The target is a bacterial carrier domain-containing protein.

Target sequence: MHNLTTDSVLDELQPIFQEALDKPNLTVTLSSNAMNTPDWDSLAHIEIIEMVERHYKIKFGLGELQDLKDVNDLVKLTIEKVAKL

Starting minibinder sequence: SERFKRRLFRVLDSPAFQELLESDPTFDEVRDYLRSQLDSEELDELLDIVADEIREVLEKGRARGKSAERIAEAIPFVFQQAIRELEAEEAAQ

Folding the sequences together gives this model.
């Protein structure tokens, strides 16, 4: 079980985003979203979600995903889902 | 509207829609199906906005080896982003 904080999850998301967007030098922030991050298209989005689910051994529901606005929301949801394991 | 959004995402999450995506549909087939389930001007407006990206998801998702299930998850993301853009424009007026 990870000792999860906002900062630790954000750090672990970096290689996930870098791989999914094929941008090895990318750094995402808590305010990053599909509108302000180049190449974050729908196919990259599902790959990011798959990688997060696999990494943390969690599953996101469609209603949960549709409410996400930015990486901050993704980080908070991830922490919440892991805490409920 | 919130009712329209709930109905839209219920259709996008339905087993019937997943079966459609397993048949390797064109955008026209997806559009026609959604119109058959959601007789709404809000849907028509969204379809105009998302047409090119949905076509790309259907074409390139298979080329990248994504299952029909994962392609079905990408489509709600496309609609959600289009809705957010419309809502942001309304808030700015």
């Amino acid at each position: 079980m990870h000792n999860l904080t906002t900062d630790s999850v954000l750090d672990e998301l970096q290689p996930i985003f870098q791989e999914a967007l094929d941008k090895p030098n990318l750094t995402v922030t808590l305010s990053s979203n599909a509108m302000n991050t180049p190449d974050w298209d729908s196919l990259a989005h599902i790959e990011i979600i798959e990688m997060v689910e696999r990494h943390y051994k969690i599953k996101f529901g469609l209603g949960e995903l549709q409410d996400l606005k930015d990486v901050n929301d993704l980080v908070k949801l991830t922490i919440e889902k892991v805490a409920k394991l | 509207s919130e009712r329209f959004k709930r109905r839209l995402f219920r259709v996008l999450d339905s087993p019937a829609f997943q079966e459609l995506l397993e048949s390797d549909p064109t955008f026209d087939e997806v559009r026609d199906y959604l119109r058959s389930q959601l007789d709404s001007e809000e849907l028509d407006e969204l379809l105009d906005i998302v047409a090119d990206e949905i076509r790309e998801v259907l074409e390139k998702g298979r080329a990248r080896g994504k299952s029909a299930e994962r392609i079905a998850e990408a489509i709600p993301f496309v609609f959600q982003q289009a809705i957010r853009e419309l809502e942001a424009e309304e808030a700015a007026q």

Everything said here about structure and binding comes from computational prediction rather than measurement.

## Design 1: E19R

E19R ranks about level with the starting design, which remains the baseline for comparison. Neither Glu19 nor Arg19, in the binder's second helix, holds a steady contact with the target, which probably explains why reversing the charge matters so little. Elsewhere, binder Phe9 loses its packing against target Gln66.

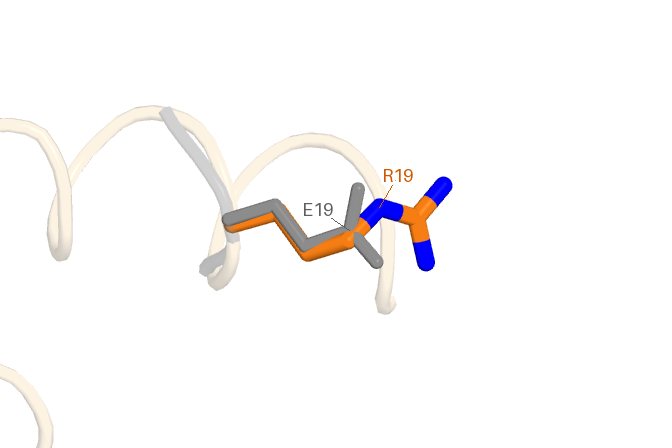
E19R, with the old binder overlaid on the new pose and no target residue near enough to draw; close-ups show old side chains in gray, new ones in orange and target residues in blue. These views use one predicted model apiece and draw its polar contacts as dashes; the text goes by what most predictions agree on, which may be fewer bonds.

## Design 2: V78L+E85Q

V78L+E85Q is predicted to weaken binding, and the baseline stays. In the binder's fifth helix, Val78 only grazes target Ser42, and Glu85 only grazes target Met35. The new design has no reliable placement on the target, so its contacts cannot be read, and neither change can be blamed alone.

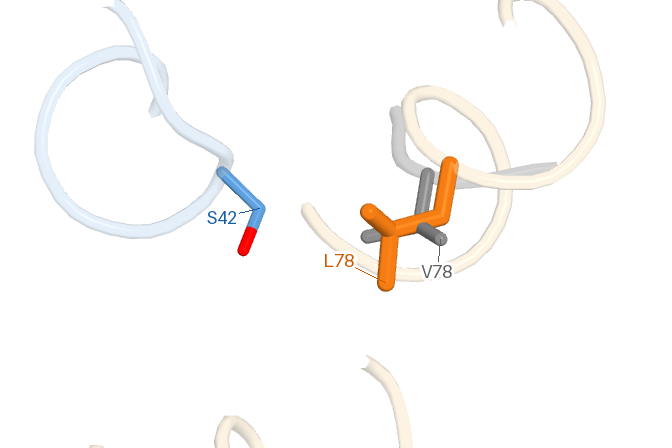
V78L beside target Ser42.

## Design 3: V78I

With V78I, the binder is predicted to bind more tightly. Where Val78 hardly reaches target Ser42, Ile78 packs against it, and binder Val57 gains packing on target Leu43. Isoleucine keeps valine's branching near the backbone and adds one carbon, which plausibly fills a small gap. This design becomes the baseline.

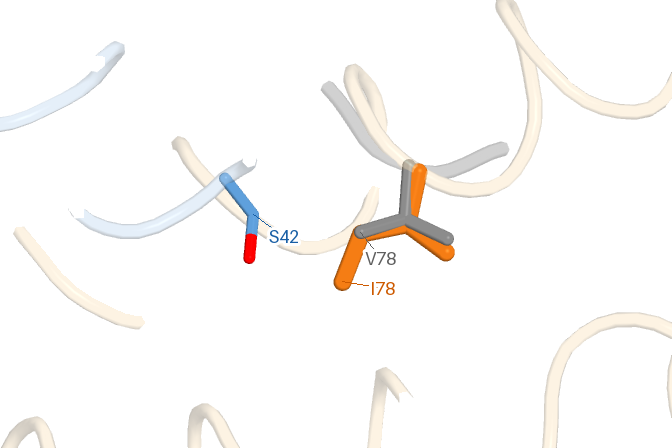
V78I beside target Ser42.

## Design 4: V57A

V57A is predicted to destabilize the complex and is dropped. Val57, in the binder's fourth helix, rests against target Leu43; with alanine there, the binding arrangement becomes uncertain. Removing two methyl groups may cost nonpolar contact that this particular baseline depends on.

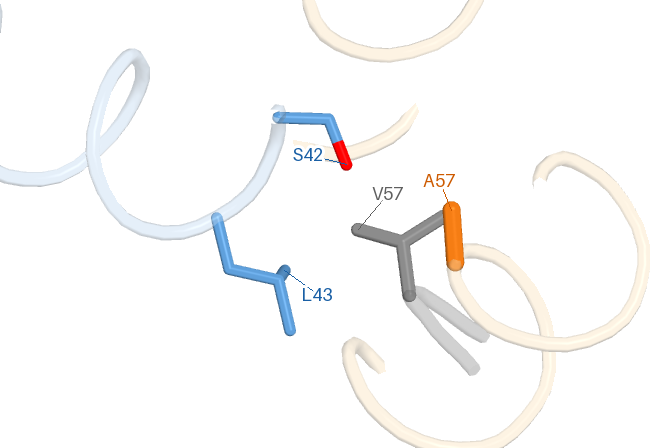
V57A with target Ser42 and Leu43.

## Design 5: R64S

R64S leaves predicted binding essentially unchanged. Binder Arg64, in the fourth helix, lies against target Leu43, whereas the short Ser64 makes no lasting contact. Meanwhile, Lys66 in the binder's adjoining loop gains a salt bridge to target Glu47. Either the arginine contributes little or the new bridge compensates. The baseline keeps Arg64.

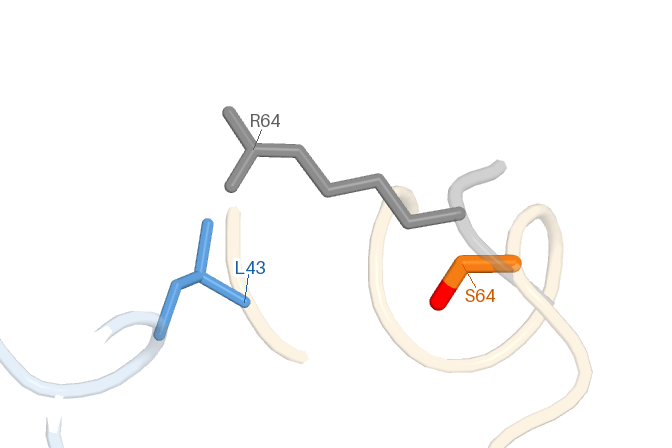
R64S near target Leu43.

## Design 6: Q81W

Q81W ranks far lower than the baseline and is discarded. Gln81, in the binder's fifth helix, packs against Ala34 in a target loop, but the tryptophan version cannot be placed with confidence. A large, rigid ring system probably does not fit where the slender, flexible glutamine does.

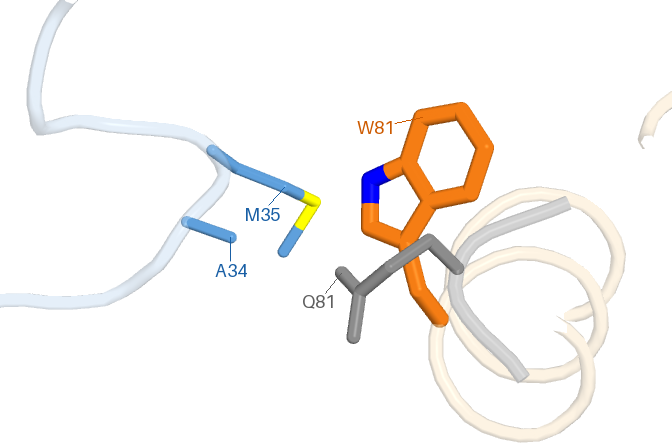
Q81W with target Ala34 and Met35.

## Design 7: I78Y

I78Y is predicted to bind much more weakly, so Ile78 stays. The baseline's packing between binder Ile78 and target Ser42 gives way to an uncertain arrangement of the two proteins. Taken with the valine and isoleucine results, this suggests room for a compact branched side chain but not for an aromatic ring.

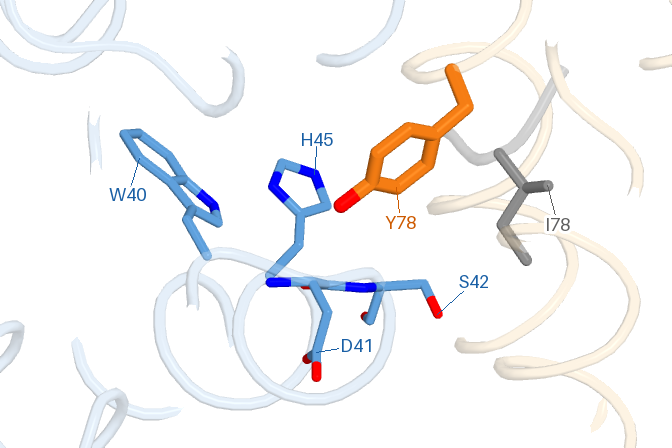
I78Y with target Trp40, Asp41, Ser42 and His45.

## Design 8: F9H+K60V

Together, F9H+K60V are predicted to strengthen binding, and both enter the baseline. In the binder's first helix, His9 packs on target Gln66 as Phe9 does; in the fourth, Val60 takes over Lys60's packing on target Leu43. A polar ring may suit the glutamine, and a nonpolar side chain the leucine, but their effects are not separated.

Elsewhere, binder Asp13 trades packing on target Leu62 for a hydrogen bond to the backbone of target Gly63, and binder Lys66 forms a salt bridge with target Glu47. Binder Glu73 also comes close to target Glu53, a potentially repulsive pairing.

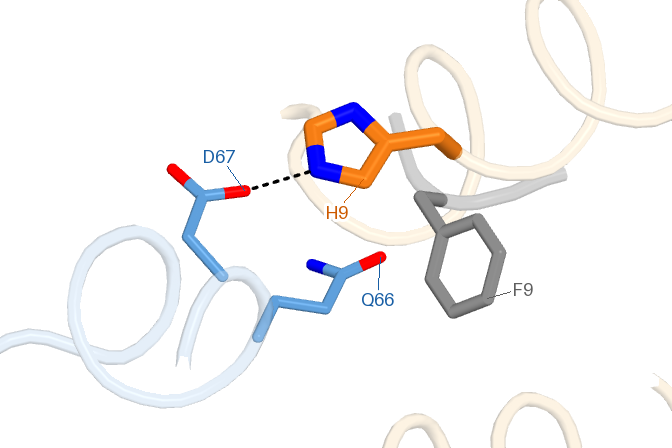
F9H with target Gln66 and Asp67.

## Design 9: I78V+Q80N

I78V+Q80N ranks about the same as the baseline and is not adopted. Binder Val78 retreats to a faint contact with target Ser42, while Asn80 hydrogen-bonds to the backbone of target Gln66, which Gln80 only brushes. Binder Glu53 and Val57 gain packing on target Ser42, and binder Ala74 on target Ile46, but binder Asp13 loses its bond to target Gly63. Gains and losses may cancel.

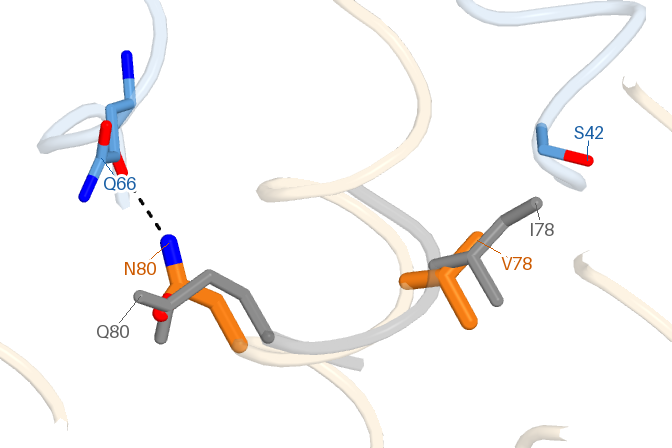
I78V and Q80N with target Ser42 and Gln66.

## Design 10: G61A+E73R

G61A+E73R is predicted to weaken binding, leaving the baseline in place. Binder Gly61 just reaches target Leu43, while Ala61 has no stable contact. In the fifth helix, Arg73 replaces Glu73's like-charge pairing with a salt bridge to target Glu53. It also hydrogen-bonds to the backbone of target Phe60, and packs on target Ile46 instead of Leu62 and Leu65.

However, the binder shifts, breaking the contacts of its His9, Asp13 and Lys66 with target Gln66, Gly63 and Glu50, respectively. Either change could cause the shift, and the local gains apparently fail to repay the losses.

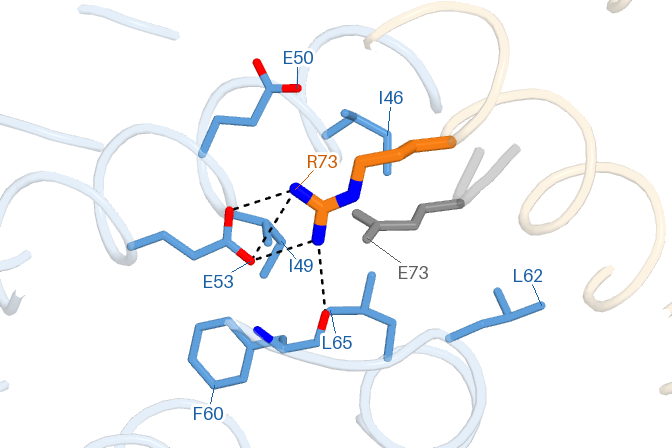
E73R with target Ile46, Ile49, Glu50, Glu53, Phe60, Leu62 and Leu65.

## Design 11: E85R+A88Q

E85R+A88Q is predicted to bind about as tightly as the baseline, so neither change is kept. Late in the binder's fifth helix, Arg85 skims target Met35 just as Glu85 does, while the longer Gln88 packs against this methionine, which Ala88 scarcely reaches. Extra contact at this edge seems to add little.

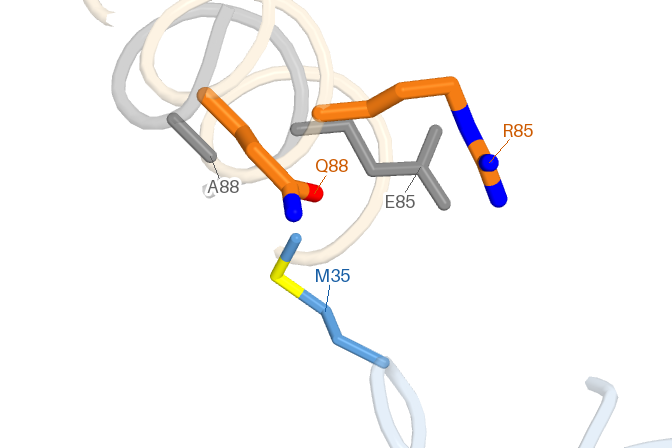
E85R and A88Q near target Met35.

## Design 12: P76S

P76S is predicted to stabilize the complex greatly and becomes the baseline. Pro76, in the binder's fifth helix, packs on target Gln66, whereas Ser76 only lightly touches Gln66 and Leu62, so direct contact does not explain the gain.

Proline lacks a backbone amide hydrogen and can strain a helix, so serine may let this one settle better. Consistent with that, binder Asp13, Ala74 and Gln80 gain packing on target Leu62, Ile46 and Gln66, respectively, and binder Glu73 no longer lies close to target Glu53. Hydrogen bonds from binder Asp13 to target Gly63 and from binder Glu53 to target Ser42 are lost.

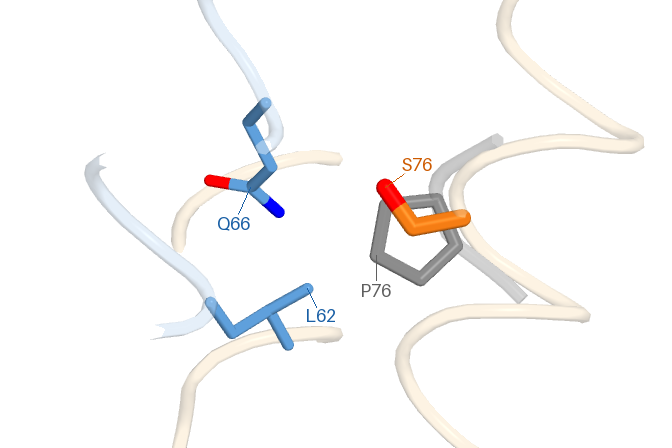
P76S with target Leu62 and Gln66.

## Design 13: E56H+E73Q

E56H+E73Q ranks higher, and both changes are carried forward. In the binder's fourth helix, His56 has only the marginal contact with target Leu43 that Glu56 has. Binder Gln73 keeps Glu73's packing on target Leu62 and Leu65, but gives up packing on His45 and Ile46 and a hydrogen bond to His45. These contacts do not explain the improvement. Removing two negative charges may help against an acidic target, though neither change is tested alone.

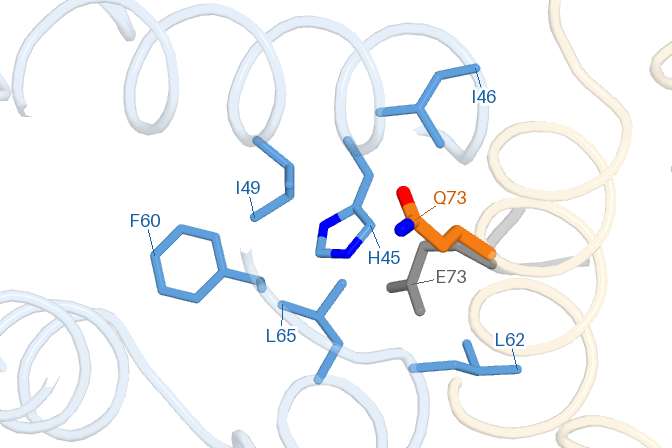
E73Q with target His45, Ile46, Ile49, Phe60, Leu62 and Leu65.

## Design 14: F77L

F77L is predicted to weaken binding sharply and is set aside. From the binder's fifth helix, Phe77 nestles against target Ala34, Trp40, Asp41, Ser42 and His45. With leucine, no dependable binding arrangement emerges. Hydrophobicity alone seems insufficient: this site probably needs the reach and flat face of the ring.

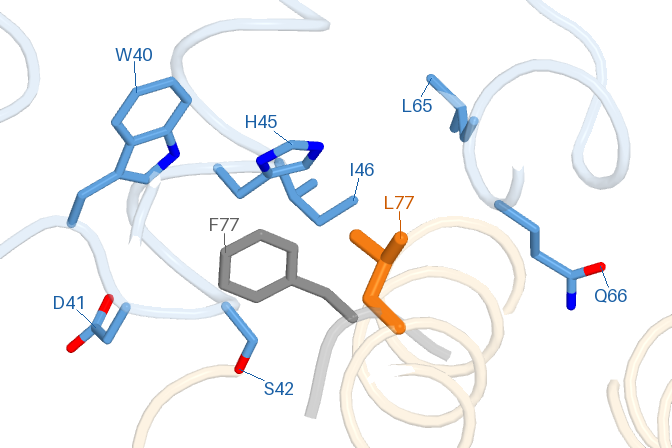
F77L with target Trp40, Asp41, Ser42, His45, Ile46, Leu65 and Gln66.

## Design 15: V57A+R84E

For V57A+R84E, predicted binding is about unchanged, and the baseline stands. Binder Ala57 gives up Val57's packing on target Leu43 and only grazes Ser42. Binder Glu84 lacks Arg84's hydrogen bond to the backbone of target Leu68 and just brushes Met35. Binder Gln80 now supplies a bond to that backbone, while losing its packing on target Gln66.

V57A alone ranks lower in design 4, so its cost appears to depend on context. The intervening changes, such as Val60 beside target Leu43, or R84E itself may compensate.

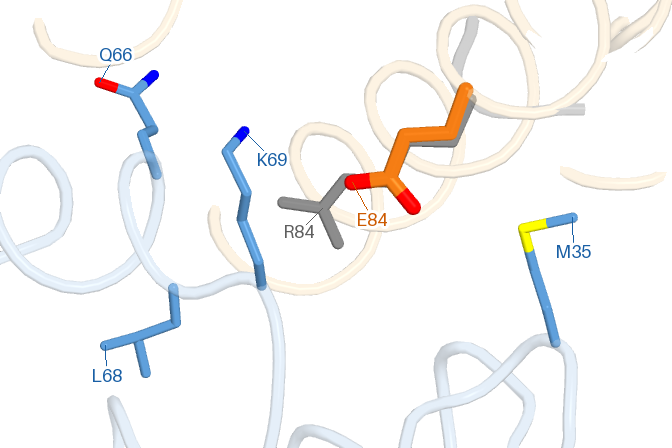
R84E with target Met35, Gln66, Leu68 and Lys69.

## Design 16: H9M+V57I

H9M+V57I ranks alongside the baseline and does not replace it. Like His9, binder Met9 packs on target Gln66 and hydrogen-bonds to it through its own backbone, which needs no particular side chain. Binder Ile57 preserves Val57's packing on target Leu43. The matching contacts fit the similar outcome.

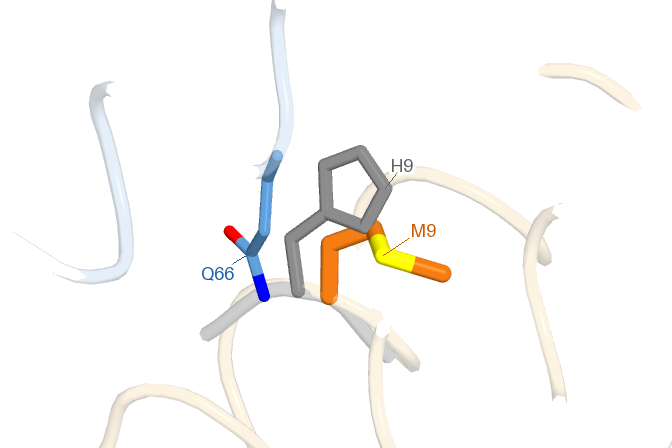
H9M beside target Gln66.

## What the predictions favor

The best design overall is design 13, carrying F9H+E56H+K60V+E73Q+P76S+V78I. It ranks far higher than the start, and its interface is predicted with confidence.

Final sequence: SERFKRRLHRVLDSPAFQELLESDPTFDEVRDYLRSQLDSEELDELLDIVADEIRHVLEVGRARGKSAERIAQAISFIFQQAIRELEAEEAAQ

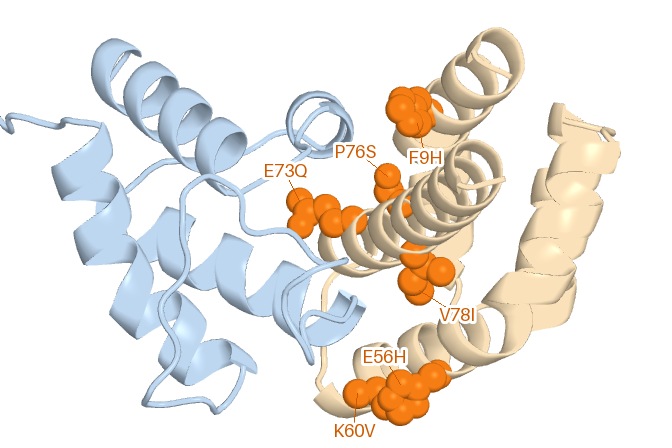
The final complex, with the target in pale blue, the binder in pale orange and side chains that differ from the start as orange spheres.

The predictions favor an interface built on the binder's fifth helix. Its anchor appears to be the aromatic Phe77, against target Ala34, Trp40, Asp41, Ser42 and His45. Beside it, a compact branched residue, preferably isoleucine, suits position 78 at target Ser42, and the slender Gln81 suits target Ala34. Serine is strongly favored over proline at position 76, and in the final model it hydrogen-bonds to target Gln66.

Around this core, binder Val57 and Val60 provide nonpolar cover for target Leu43, Ala74 meets target Ile46, and neutral Gln73 lies on target Leu62 and Leu65. Positively charged binder Lys66 and Arg70 pack on target Ile46 and pair with target Glu50, with Arg70 also reaching Glu53; neither position is varied here. Binder His9, Gln80 and Arg84 contact target Gln66 or the Leu68 backbone, but appear more replaceable.

The predictions argue against bulky aromatics at binder positions 78 and 81, leucine at 77, proline at 76, and new salt bridges that come at the cost of shifting the binder off its other contacts.